Researcher: The target is a Rap1a immunity protein domain-containing protein from Alcaligenaceae.

Target sequence: MKKYLAMILIAASPLTTVLAQNVPTAGVTTEAMIQLCKSRTDIESQTFCYGFGEGVYQGYQLGRDPKAAPTVCLPPKGVSRDEVLAEFIKWAMERPQYLQEKAAVTIMRFLPVRFPC

Starting minibinder: MTVIQELMEEVRDKLKEIFTPDQLEYFIALVSAALESLDADRGLSRKEKRLFVQGAVNVGDQIMDFLRN

Predicted complex (target, then binder):
């Protein structure tokens, strides 16, 4: 496993040491999130993406008034993270006006459309 | 203390100005459960666990406009 990782780094960037974090530190745009989430072979980018999506949904749940009608209604059995993110990527790529917006804002436009109440 | 528990301390420190204490602990519990579930499903390295947490923390700045309004 460790030699496997070192071999990848050498092959990918022989002139420079690639930092382990290609993820943004703040201000993740929709465009950046799409690039991070669409890779099926870059496990590190994909894992950051799963965490970001989880944070958005849990932040929404925390911020809504529990006495108000919800705007996002997930199925009781849950949803596949891979499927929701793939659907989000497709939805967002069709809407280039959102590419420069914060990714969380665009996700919160998507979720009520995909999972209406 | 597990790796995930150590990472949740980082979440707590970075998001304490955004969430009330009760909101923060609820957020941490759910994000931690999601990370543990993903780890059980796929076997995440320490670095991958950190990246998941960095993703979850990164959202904090972006959604406070929703939370405050």
């Amino acid at each position: 496993m460790k030699k496997y990782l070192a071999m990848i780094l050498i092959a990918a960037s022989p002139l420079t040491t690639v930092l382990a974090q290609n993820v943004p530190t703040a201000g993740v745009t929709t465009e950046a999130m799409i690039q991070l989430c669409k890779s099926r072979t870059d496990i590190e980018s994909q894992t950051f993406c799963y965490g970001f999506g989880e944070g958005v949904y849990q932040g929404y749940q925390l911020g809504r008034d529990p006495k108000a009608a919800p705007t996002v209604c997930l199925p009781p059995k849950g949803v596949s993270r891979d499927e929701v993110l793939a659907e989000f990527i497709k939805w967002a790529m069709e809407r280039p006006q959102y590419l420069q917006e914060k990714a969380a804002v665009t996700i919160m436009r998507f979720l009520p459309v995909r999972f209406p109440c | 203390m597990t790796v995930i528990q150590e990472l949740m301390e980082e979440v707590r420190d970075k998001l304490k100005e955004i969430f009330t204490p009760d909101q923060l602990e609820y957020f941490i519990a759910l994000v931690s459960a999601a990370l543990e579930s993903l780890d059980a499903d796929r076997g995440l390295s320490r670095k991958e666990k950190r990246l998941f947490v960095q993703g979850a923390v990164n959202v904090g700045d972006q959604i406070m406009d929703f939370l405050r309004n």

Modeller: All structures and binding outcomes here are computed predictions, with no measurements behind them.

Researcher: Is the binder mutation N58F bad news for binding?

Modeller: No, it's predicted to be neutral. Asn58, in the binder's third helix, hydrogen-bonds to the backbone of target Thr25 and rests against Val28, Phe48 and Phe52. Phenylalanine keeps Val28 and Phe52 and adds Ala26, but gives up Phe48 and the hydrogen bond, apparently an even trade. The starting sequence remains the working design.

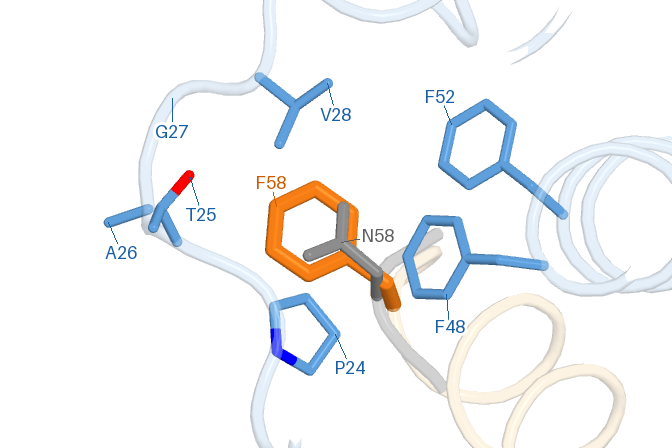
N58F, with the old side chain gray, the new one orange, and target residues including Thr25, Val28, Phe48 and Phe52 blue. Each close-up shows one of several predicted models, with close polar atoms joined by dashes; only those that persist from model to model count as bonds in the text.

Researcher: Does F27V improve binding to the target?

Modeller: No, it makes predicted binding worse. Phe27, in the binder's second helix, lies across target Gly55, Gln58 and Leu62, whereas valine only grazes Leu62. It is probably too short to cover that stretch of target helix, so Phe27 stays.

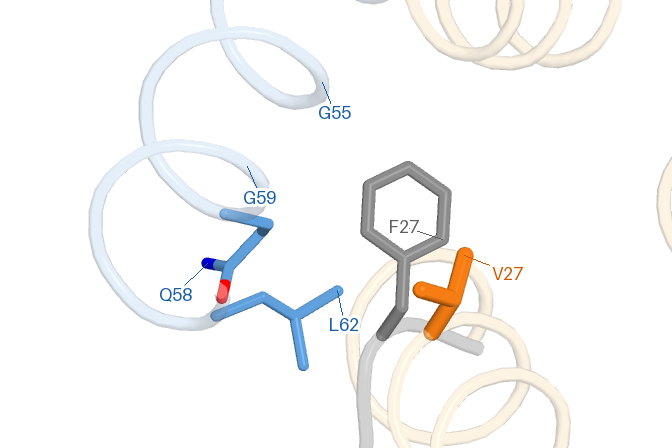
F27V with target Gly55, Gln58, Gly59 and Leu62.

Researcher: Might the E48P variant be expected to bind more poorly?

Modeller: No, modelled binding is similar. Glu48, early in the binder's third helix, only brushes target Ile43 and Thr47, and proline settles against Thr47. Helices often tolerate proline near their start, which may apply here. The working design keeps Glu48.

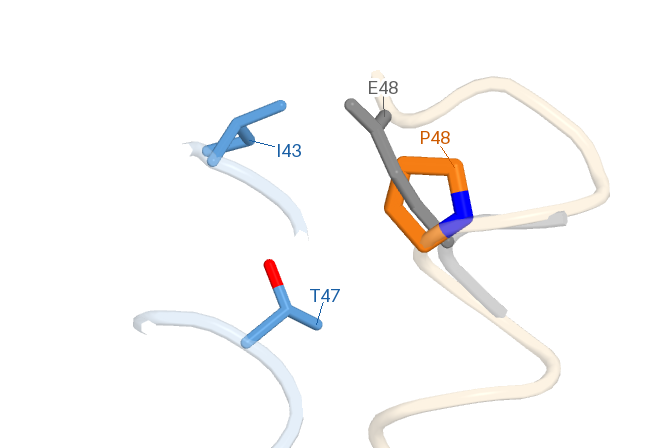
E48P beside target Ile43 and Thr47.

Researcher: Can I order R42Y without worrying about losing binding?

Modeller: Binding is predicted to hold steady. Arg42, in the binder's second helix, hydrogen-bonds to target Gln46 and Tyr50 and forms a salt bridge with Asp82. Tyrosine retains just a faint contact with Asp82. Elsewhere, binder Ile63 picks up target Met108 and binder Leu67 picks up target Tyr60, which may compensate. The mutation isn't kept.

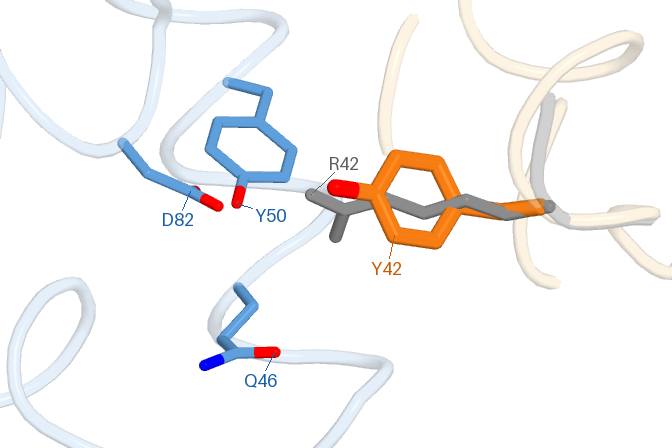
R42Y with target Gln46, Tyr50 and Asp82.

Researcher: Real talk, does Q23A hurt binding?

Modeller: No, the prediction hardly moves. Gln23, in the binder's second helix, leans on target Leu62, which alanine scarcely reaches. Binder Tyr26 and Phe27 also cover that leucine, perhaps making the glutamine dispensable. The working design is unchanged.

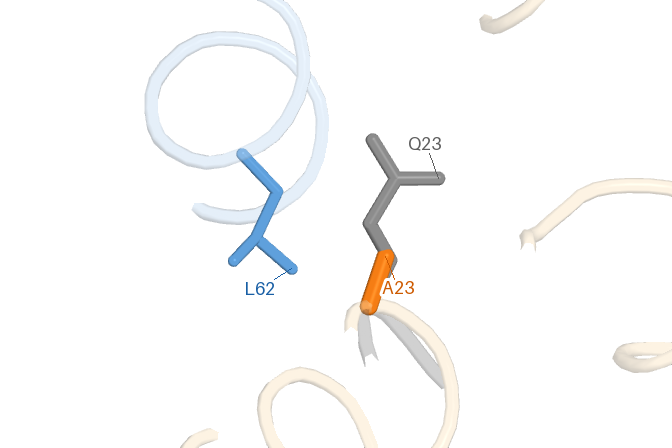
Q23A next to target Leu62.

Researcher: Does A56G strengthen binding?

Modeller: No, it's computed to be roughly neutral. Ala56, in the binder's third helix, makes a backbone-to-backbone hydrogen bond with target Gly51, and glycine preserves it. That bond needs no side chain, which may be why losing the methyl group matters little. Ala56 stays.

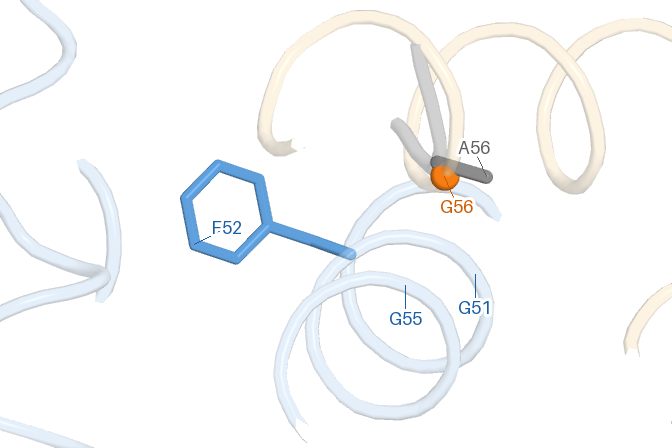
A56G with target Gly51, Phe52 and Gly55.

Researcher: Would you expect G55Y to bind more poorly?

Modeller: Yes, far poorer binding is expected. Gly55, in the binder's third helix, lightly touches target Phe48, Gly51 and Phe52. With tyrosine there, the binder can't be placed reliably on the target. The likely reason is that the helices approach too closely to admit a ring, so the glycine stays.

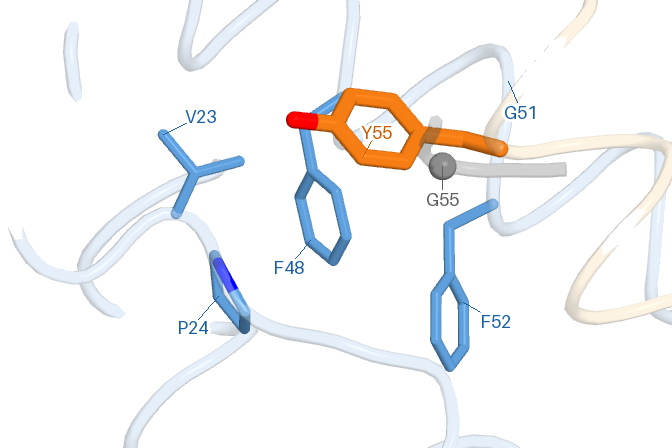
G55Y with target residues including Phe48, Gly51 and Phe52.

Researcher: Could I order R42H without sacrificing binding?

Modeller: Going by the prediction, yes: it's about level. Histidine makes no consistent target contact, so the arginine's links to target Gln46, Tyr50 and Asp82 disappear. Such polar links compete with water and may contribute little overall. With nothing gained, binder Arg42 remains.

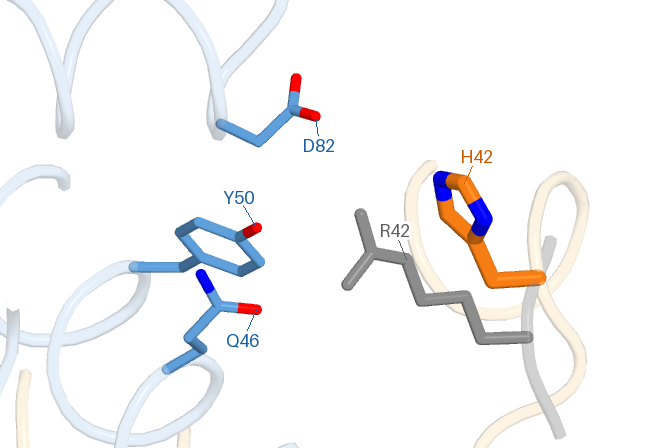
R42H near target Gln46, Tyr50 and Asp82.

Researcher: Is R42V bad news, then?

Modeller: No, it's neutral in the model too, and isn't carried forward. Valine also loses the arginine's contacts, though elsewhere binder Val59 gains target Ala104 and binder Ile63 gains target Tyr60 and Met108. With such different replacements tolerated, the salt bridge looks optional.

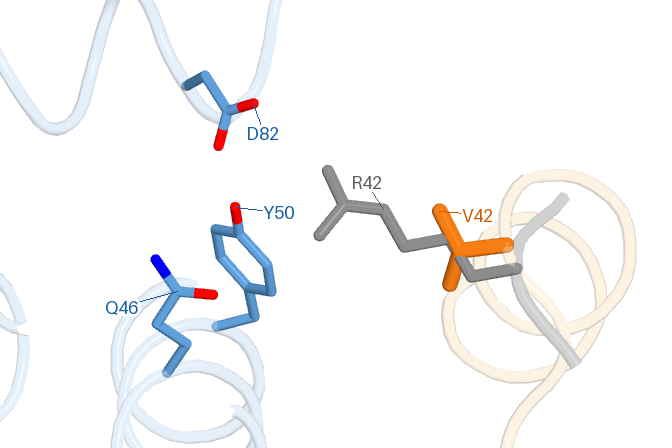
R42V alongside target Gln46, Tyr50 and Asp82.

Researcher: Does D41E improve binding?

Modeller: Yes, predicted binding improves. Asp41, in the binder's second helix, has no stable contact with the target, while glutamate just reaches target Arg81. The extra methylene may bring the negative charge nearer that positive side chain, though so light a contact is a thin explanation. D41E joins the working design.

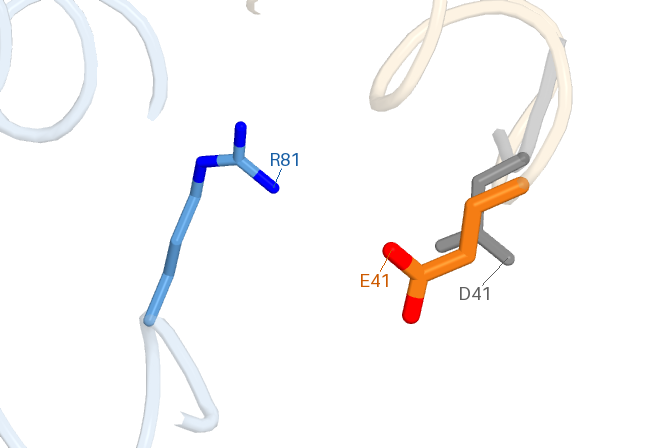
D41E with target Arg81.

Researcher: Might adding A56R weaken binding?

Modeller: Yes, a large drop is predicted. Binder Ala56 sits backbone to backbone with target Gly51, and with arginine no dependable bound arrangement emerges. A long, charged side chain presumably can't fit in that narrow gap. The working design keeps alanine.

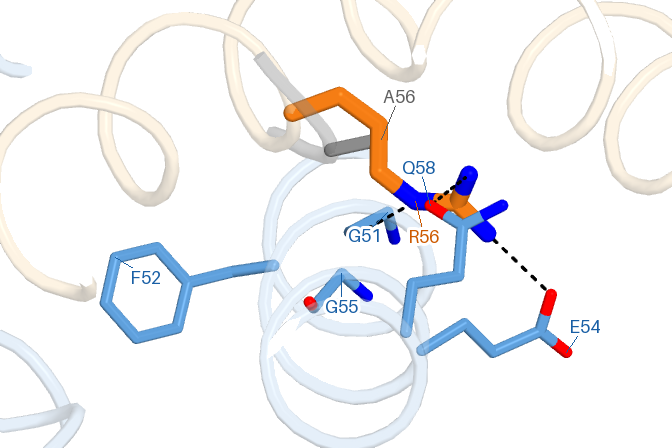
A56R with target Gly51, Phe52, Glu54, Gly55 and Gln58.

Researcher: Can I order N58L without fear of losing binding?

Modeller: Yes, as far as predictions go: binding should improve. In the working design, Asn58 hydrogen-bonds to the backbone of target Pro24 and Thr25 and touches Phe48 and Phe52. Leucine gives up the hydrogen bonds but nestles against those same residues and Val28. This largely nonpolar patch seems to reward a hydrophobic side chain of suitable shape, since the bulkier phenylalanine brought no gain earlier. N58L is carried forward with D41E.

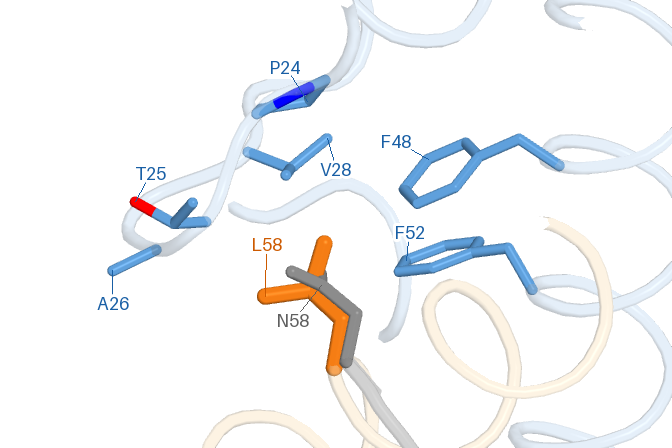
N58L among target residues including Pro24, Thr25, Val28, Phe48 and Phe52.

Researcher: Is F66L bad for binding?

Modeller: No, the computed effect is neutral. Phe66, in the binder's third helix, contacts target Val105 and Met108, and leucine keeps only Val105. Binder Gln62 also loses hydrogen bonds to the backbone of target Val28 and Ala104. New packing by binder Val59 and Ile63 may offset those losses. Phe66 is retained.

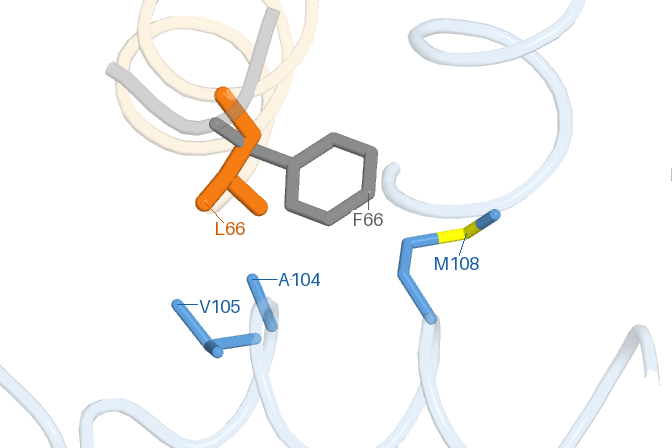
F66L with target Ala104, Val105 and Met108.

Researcher: Does Q54N help binding?

Modeller: No, it makes predicted binding far worse. Gln54, in the binder's third helix, rests on target Phe48, and asparagine keeps that contact and adds Val23. Meanwhile binder Leu51 loses target Val23, and binder Gln23 loses a hydrogen bond to the backbone of target Leu62. The shorter side chain may shift how the binder sits, but these changes don't account for so large a drop. Gln54 stays.

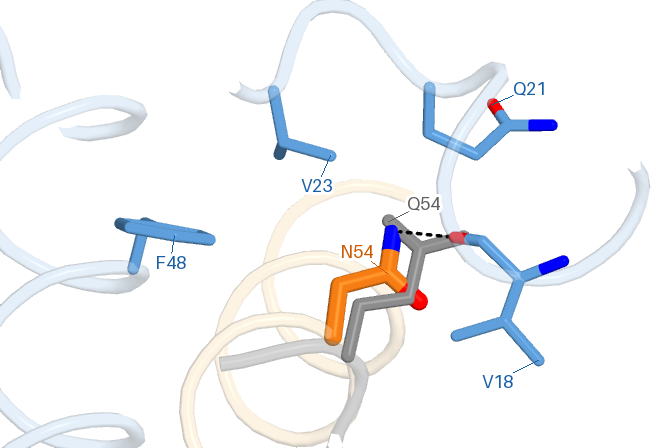
Q54N with target Val18, Gln21, Val23 and Phe48.

Researcher: Should I expect poorer binding from V59N?

Modeller: No, similar binding is expected. Val59, in the binder's third helix, presses against target Phe52, Gly55 and Val56. Asparagine still meets Phe52 and Val56 and hydrogen-bonds to the Phe52 backbone. However, binder Gln62 loses its bonds to target Val28 and Ala104, so the changes may cancel. The mutation is left out.

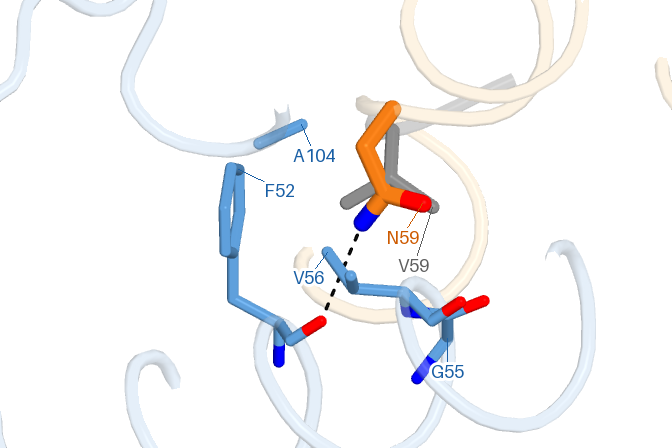
V59N beside target Phe52, Gly55 and Val56.

Researcher: Can I order A56T and count on keeping the binding?

Modeller: No, binding is predicted to drop. Like the binder's alanine, threonine sits against target Gly51 and keeps the backbone hydrogen bond, so the contacts alone don't explain it. Since glycine is tolerated and arginine is not, I infer that even a small branched side chain crowds this spot. Alanine stays.

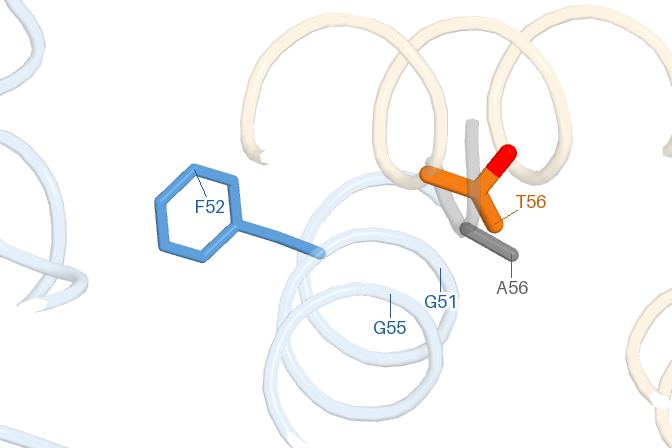
A56T near target Gly51, Phe52 and Gly55.

Researcher: With Leu58 now in the binder, is A56R bad news?

Modeller: Yes, modelled binding again suffers badly. Where alanine fits snugly against target Gly51, arginine leaves no credible docked structure. The nearby leucine apparently can't make up for the lack of room, and the working design is unchanged.

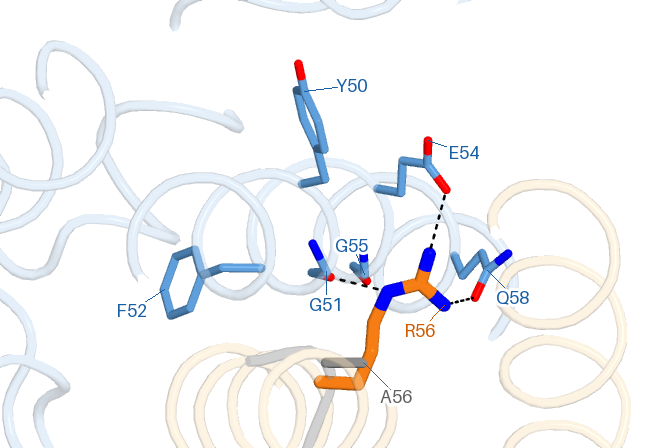
A56R with target residues including Tyr50, Gly51, Glu54 and Gly55.

Researcher: Does V59G improve binding to the target?

Modeller: Yes, the predicted gain is large, and V59G is kept. Glycine only skims target Phe52, Gly55 and Val56, where valine makes firm contact. Yet binder Phe27 now reaches target Gly59, and binder Ile63 reaches target Val56 and Tyr60, although binder Leu58 loses target Val28. Removing the side chain plausibly lets the helices settle closer. That would also fit the neutral result for asparagine, which is about as big as valine.

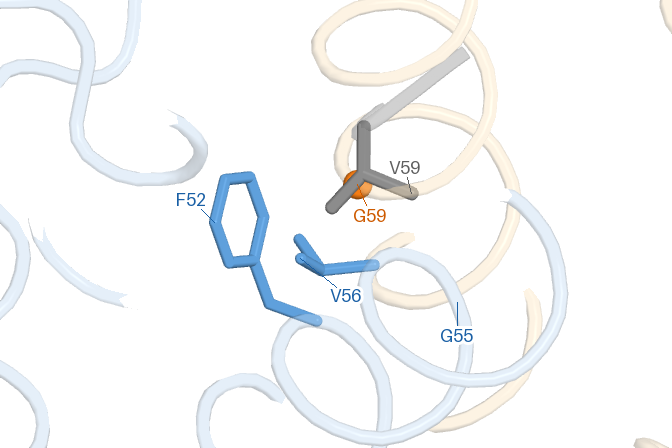
V59G with target Phe52, Gly55 and Val56.

Researcher: Which variant ranks best overall?

Modeller: The one combining D41E, N58L and V59G. It is predicted to bind far better than the start, and its interface is modelled with confidence.

Its sequence: MTVIQELMEEVRDKLKEIFTPDQLEYFIALVSAALESLDAERGLSRKEKRLFVQGAVLGGDQIMDFLRN

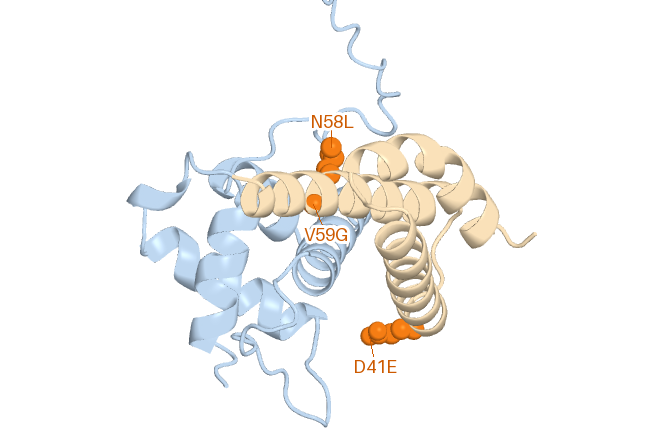
The whole final complex, with the target pale blue, the binder pale orange, and the mutations D41E, N58L and V59G as orange spheres.

Researcher: So what does this target want from a binder?

Modeller: The predictions favor a close fit against the target helix bearing Gly51, Gly55 and Gly59. The binder's third helix faces it with very small residues: glycine at 55 and 59, and alanine or glycine at 56.

Around that flat center, they favor larger side chains. Binder Phe27 reaches target Gln58 and Leu62, binder Leu58 covers target Phe48 and Phe52, and binder Gln54 rests on target Phe48. Glutamate is preferred to aspartate at binder position 41, near target Arg81. The binder's Phe52 and Ile63 add broad nonpolar contact, and its Gln62 hydrogen-bonds to the target backbone, though no variant tests those three. Binder positions 23, 42, 48 and 66 tolerate the replacements tried.

For predicted binding, the things to avoid in the binder are bulk at 55, side chains larger than alanine at 56, and shortening Phe27 to valine or Gln54 to asparagine.